# Nanobody substitutions against ribosomal silencing factor RsfS

The target is RsfS from Pseudomonadota, a bacterial protein that keeps the ribosomal subunits from joining.

Target sequence: MNLDAAKAKTVISPDELHALIMTSLDEDKGEEIVSIPLAGKTSIADYMVVASGRSSRQVASMAQKMVERIKKAGRSAKVEGLTNADWVLVDAEDVIVHIFRPEVRTFYNLERMWSFGEDEKA

Starting nanobody (VHH): QLQLQESGPGLVKPSETLSLTCTVSGGSVSSTDYIWGWIRQPPGKGLEWIGHINDRGITLYNPSLENRVTISVDTSKNQFSLKLSSVTAADTAVYYCARGKHLRIIGPPGREDYRGQGTLVTVSS

This is the structural model for those sequences.
């Protein structure tokens, strides 16, 4: 019987996927890597991760390598924004990753919306 | 199905406040899964992000507009709104309300998952 085949393709947990993603960003020299746990806040994902790359080429490379590593671990990922690579989104279901050029990151300030220590500024 | 409908005056006098409301049906403005926001398109130009608000009332605004913009939510009416003060002819545009997934940003490069039909607001004497 093929009882182990389906399990092997989906074995890594959301926390293990998160660790893989954090390691991927670090290995590719991502900057200002921020992880925001989402448990109890939204059901869309377990984590949001934000990082910067120094150039559009680096941003695209970080995203592409991350997707490869996620697929090798038996998980799926969708990528948006590779053409311009000022801002690339990697949607790995349980983890949502935003990789920005620094000026684009500052402009949108996405982390502020999910900062749970400073909710009074709205 | 989800629908977003813009409403408000189509003509606003210079120096006054542009005020629009987006009525949400088939969904809830209180959802922790979504953010709600506004984009606009001036005549002959591309889309411009105005801002958005999440389920906790935290807003993010386009820095070029942030001193004139307020986005707010009325959960009892299932609506969210835009106020843009001190308008000039440069604020003439088609205004769209929009929904985005909670972990994304509404506006260029067009990451919203639903956008209203749009309403033209003309700033003129």

The site on RsfS spans strand residues (M48, E80, W87, L89, D91, I96, H98), a loop region (L38, K41 to A45) and a largely helical, aromatic-rich stretch from F107 to F116. Numbering runs sequentially along each chain and follows no antibody scheme.

All structures and changes in binding are computational predictions, with no measurement to confirm them. Each design is compared with the reference, the best design so far. Initially this is the starting nanobody, which has no reliable modelled pose.

## I53T/R104K

Pairing I53T in CDR2 with R104K in CDR3 leaves performance in silico about unchanged. The first substitution makes a branched side chain more polar, and the second preserves a positive charge. Neither design docks convincingly, so contacts offer no explanation, and the reference stays.

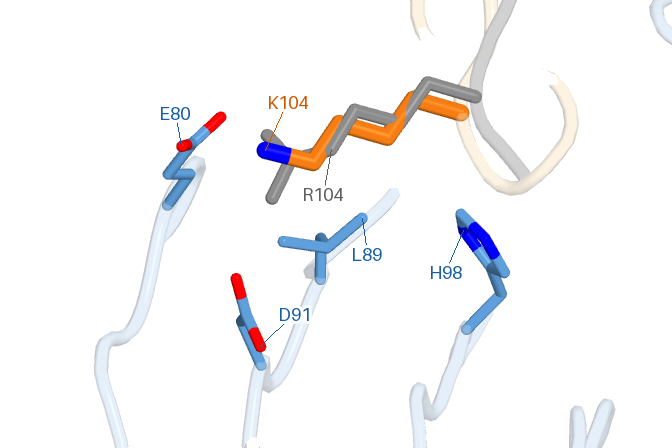
R104K near target E80, L89, D91 and H98, with the old side chain gray, the new one orange and target residues blue. The close-ups each come from a single predicted structure, whose polar contacts are dashed; the discussion ignores those that don't recur across predictions.

## I58V/R111Y

With I58V in CDR2 and R111Y in CDR3, the design roughly matches the reference in silico. Valine trims one carbon, and tyrosine replaces a charge with an aromatic ring. The pose remains uncertain, and neither substitution is kept.

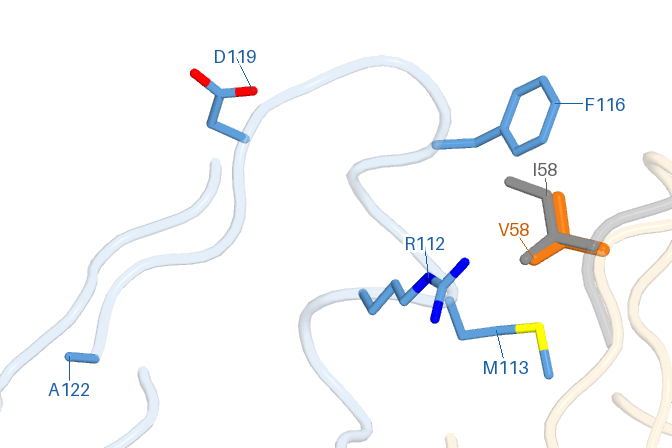
I58V with target R112, M113 and F116.

## D33Y/I105Q

D33Y in CDR1 and I105Q in CDR3 together perform about level with the reference in silico. This design does settle into a pose, with binder Y33 against target I44 and binder Q105 against target W87 and Y108. A defined pose brings no predicted advantage here, so the start remains the reference.

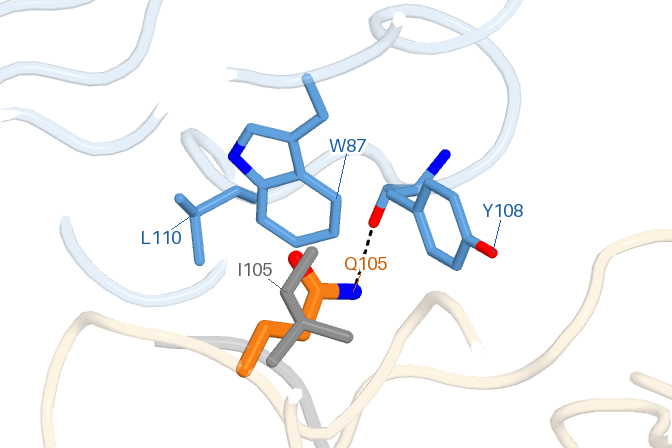
I105Q with target W87, Y108 and L110.

## L103K/P108K

The CDR3 pair L103K/P108K underperforms in silico. It adds two positive charges while removing a hydrophobic side chain and a backbone-restraining proline. Any of these could be costly, but neither design has a dependable pose to show which. The pair is dropped.

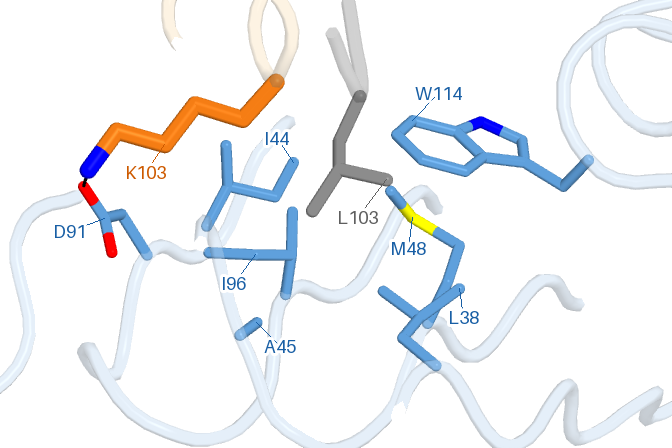
L103K among target L38, I44, M48, I96 and W114.

## D33W/R111M

Combining D33W in CDR1 with R111M in CDR3 gives a design that underperforms the reference in silico. Both substitutions exchange a charge for a hydrophobic group. The nanobody's placement is unresolved, leaving the loss unexplained, and neither is retained.

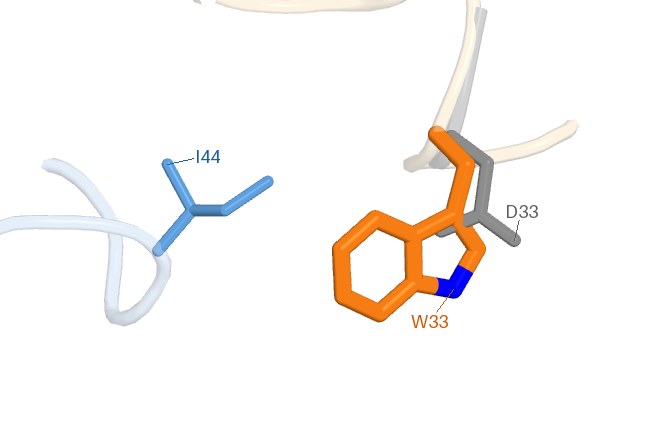
D33W beside target I44, with the old binder laid onto the new pose.

## H102L/R111G

H102L/R111G, both in CDR3, makes little difference in silico. Leucine replaces a polar ring, and glycine removes a long, charged side chain. There is still no trustworthy pose to interpret, and the reference is unchanged.

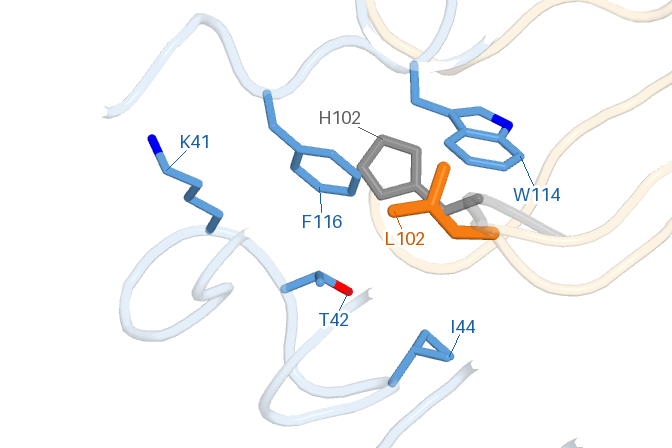
H102L with target K41, T42, I44, W114 and F116.

## L60N/R111F

The design carrying L60N in CDR2 and R111F in CDR3 outperforms the reference in silico. Where the start has no settled pose, binder N60 now hydrogen-bonds to the backbone of target Y108 and N109, bonds to target R112 and rests against target M113. Binder F111 lies against target W87.

Asparagine's amide can donate and accept hydrogen bonds, which leucine's side chain cannot, so it plausibly suits this exposed backbone. The aromatic contact may also help, and the two effects are not separated. This design becomes the reference.

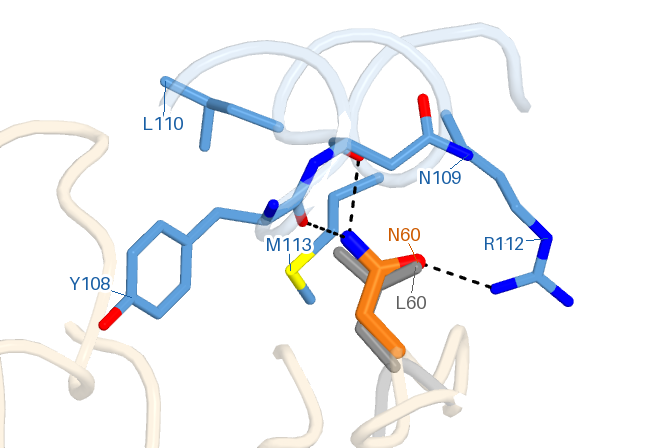
L60N with target Y108, N109, R112 and M113.

## N54Y/R56A

In silico, the CDR2 pair N54Y/R56A underperforms by a wide margin. In the reference, binder N54 touches target M113 and hydrogen-bonds to its backbone, while binder R56 lies against target F116. The variant loses its defined pose. Tyrosine is probably too large to reproduce the short amide's bond, and alanine may be too short to reach the target's ring. Both are discarded.

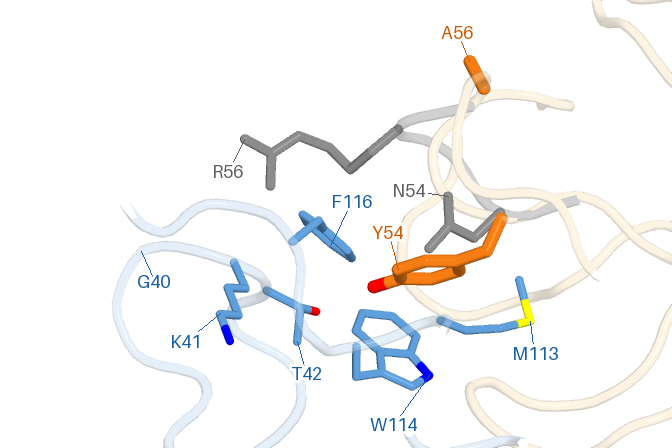
N54Y/R56A near target M113, W114 and F116, with the variant laid onto the earlier design's pose.

## T32L/R104H

T32L in CDR1 with R104H in CDR3 underperforms severely in silico. In the reference, binder T32 only grazes target T42 and W114, whereas binder R104 forms a salt bridge with target E80 and contacts target L89. No reliable pose survives the change. Histidine is shorter than arginine and mostly neutral, making loss of the salt bridge a likely cause, though T32L may contribute. The reference stands.

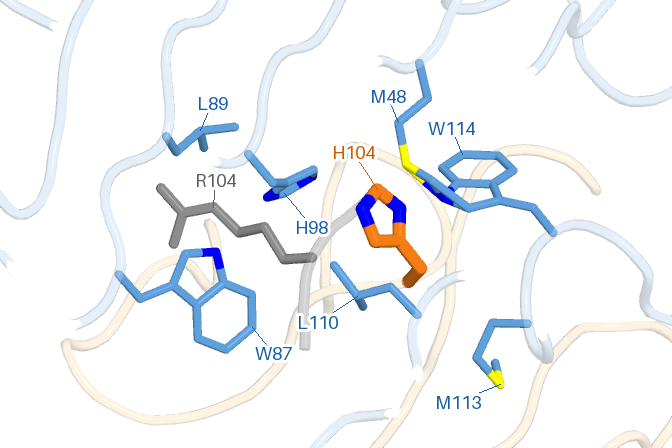
R104H with target M48, W87, L89 and H98.

## D33T/H102A

With D33T in CDR1 and H102A in CDR3, the design outperforms the reference in silico. Binder D33 sits against target I44, and its replacement T33 only brushes target T42, S43 and I44. Binder H102 makes glancing contacts with target I44, D91, I96 and H98, whereas A102 settles against target W114.

A methyl group may fit this largely hydrophobic surface better than a loosely placed polar ring. Removing a carboxylate from beside an isoleucine could also help. Both substitutions carry forward alongside L60N/R111F.

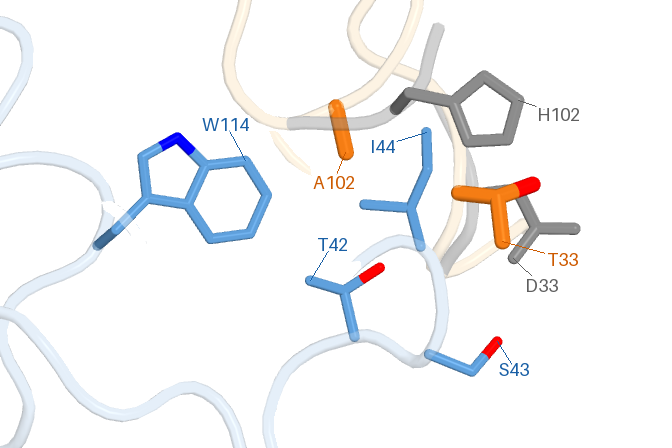
H102A and D33T with target T42, S43, I44 and W114, the old binder laid onto the new pose.

## N60W/I105Y

N60W in CDR2 plus I105Y in CDR3 greatly underperforms in silico. Binder W60 still touches target M113 but lacks asparagine's hydrogen bonds to the backbone of target Y108 and N109. Binder Y105 keeps isoleucine's contacts with target W87, Y108 and L110 and adds a bond to the Y108 backbone.

Elsewhere, binder P108 gains contact with target W87, but binder N54 loses its bond to target M113 and binder L103 leaves target M48. The larger rings appear to disturb the surrounding interface more than the new contacts can repay. Neither is kept.

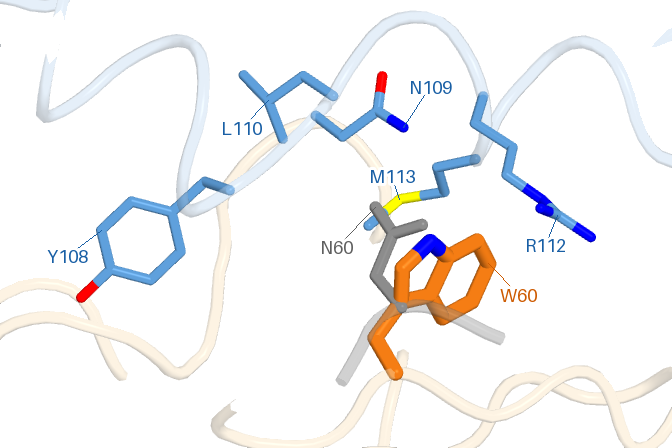
N60W with target Y108, N109, R112 and M113.

## D55H/F111G

Introducing D55H in CDR2 and F111G in CDR3 yields a design that outperforms the reference in silico. Binder D55 has no persistent target contact, while H55 hydrogen-bonds to the backbone of target K41 and lies against target W114 and F116. Histidine's ring offers both polar atoms and a flat face, which seems to suit this spot.

Binder G111 gives up phenylalanine's contact with target W87, but binder P109 now meets that ring, perhaps compensating. Binder I58 also gains target F116, while binder I105 loses target L110. The individual contributions are unresolved, and both substitutions enter the reference.

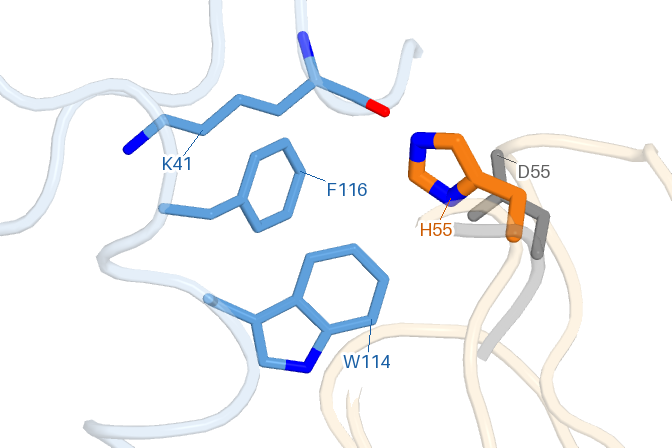
D55H with target K41, W114 and F116.

## N60D/L103G

The design with N60D in CDR2 and L103G in CDR3 underperforms heavily in silico. Binder D60 forms a salt bridge with target R112 in place of asparagine's bonds to the backbone of target Y108 and N109. Unlike an amide, a carboxylate cannot donate hydrogen bonds.

Binder L103 nestles among target L38, I44, M48, I96 and W114. Glycine loses all that packing and retains only the backbone hydrogen bond to target H98. Emptying this hydrophobic pocket is probably costly, although either substitution could drive the loss. The pair is rejected.

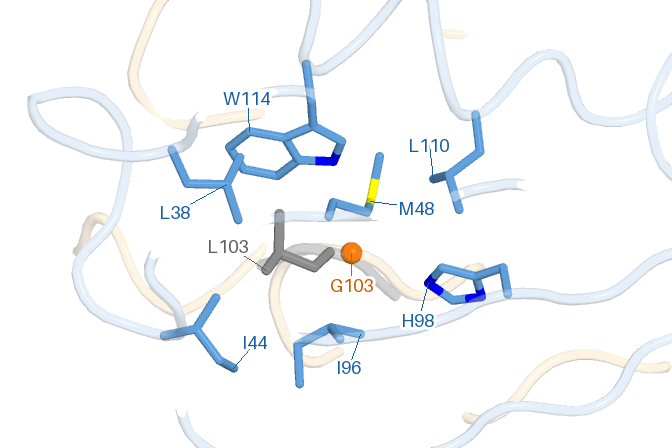
L103G among target L38, I44, M48, I96, H98 and W114.

## T32L/R104H in the D55H/F111G background

Applied to the current reference, T32L/R104H again underperforms sharply in silico. Here binder T32 touches target T42 and bonds to it through its own backbone. Binder R104 forms salt bridges with target E80 and D91 and lies along target L89. The variant cannot be placed reliably, suggesting that the intervening substitutions do not make up for these interactions. The reference holds.

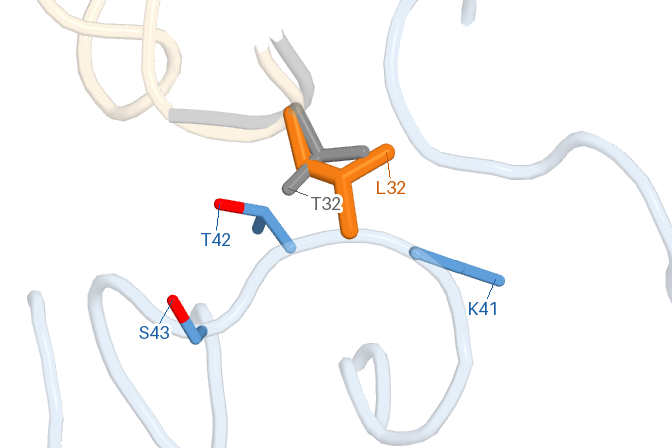
T32L near target K41, T42 and S43, with the variant laid onto the earlier design's pose.

## I58L/N60F

I58L/N60F, both in CDR2, underperforms the reference by a large margin in silico. Before the change, binder I58 contacts target M113 and F116, and binder N60 bonds to the backbone of target Y108 and N109. Afterwards the pose is uncertain. Phenylalanine's side chain cannot make those bonds, which seems a likelier cause than leucine's altered branching, though neither is tested alone. Both are set aside.

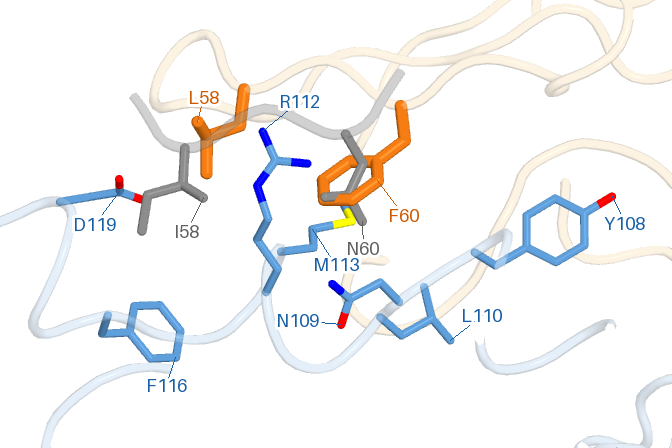
N60F and I58L with target Y108, N109, M113 and F116.

## The resulting design and its interface

The best design overall comes from the D55H/F111G step. It differs from the start by D33T/D55H/L60N/H102A/R111G and far outperforms it in silico. Confidence in its predicted interface is moderate.

Final sequence: QLQLQESGPGLVKPSETLSLTCTVSGGSVSSTTYIWGWIRQPPGKGLEWIGHINHRGITNYNPSLENRVTISVDTSKNQFSLKLSSVTAADTAVYYCARGKALRIIGPPGGEDYRGQGTLVTVSS

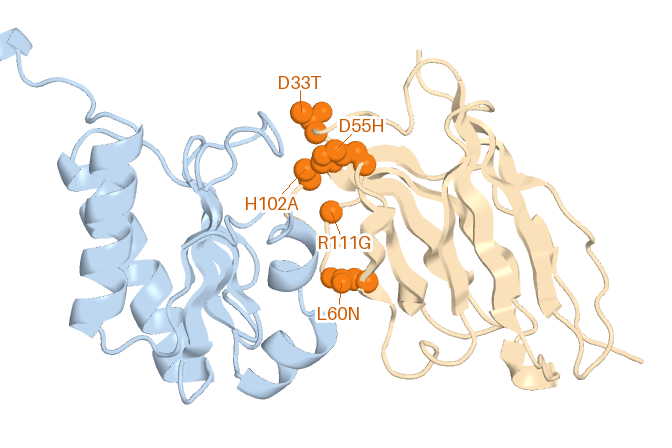
The whole final complex, with the target pale blue, the binder pale orange and side chains that differ from the start as orange spheres.

In CDR3, the predictions favor a hydrophobic side chain at binder position 103 to fill the pocket around target M48 and I96, and a long cation at 104 to reach target E80 and D91. Small binder A102 fits against target W114, while binder I105 and P109 cover target Y108 and W87, respectively.

In CDR2, they favor compact side chains that hydrogen-bond to the target backbone: binder N54 to target M113, binder H55 to target K41, and binder N60 to target Y108 and N109. Around these, binder I35, H52, R56 and I58 cover the target's M113/W114/F116 patch. Binder T32 holds target T42, and framework W49 and P63 meet target F107.

The predictions disfavor designs with large aromatics at binder 54 or 60, aspartate at 60, glycine or lysine at 103, or the T32L/R104H pair. Because every substitution is tested with a partner, these preferences for individual positions remain inferences.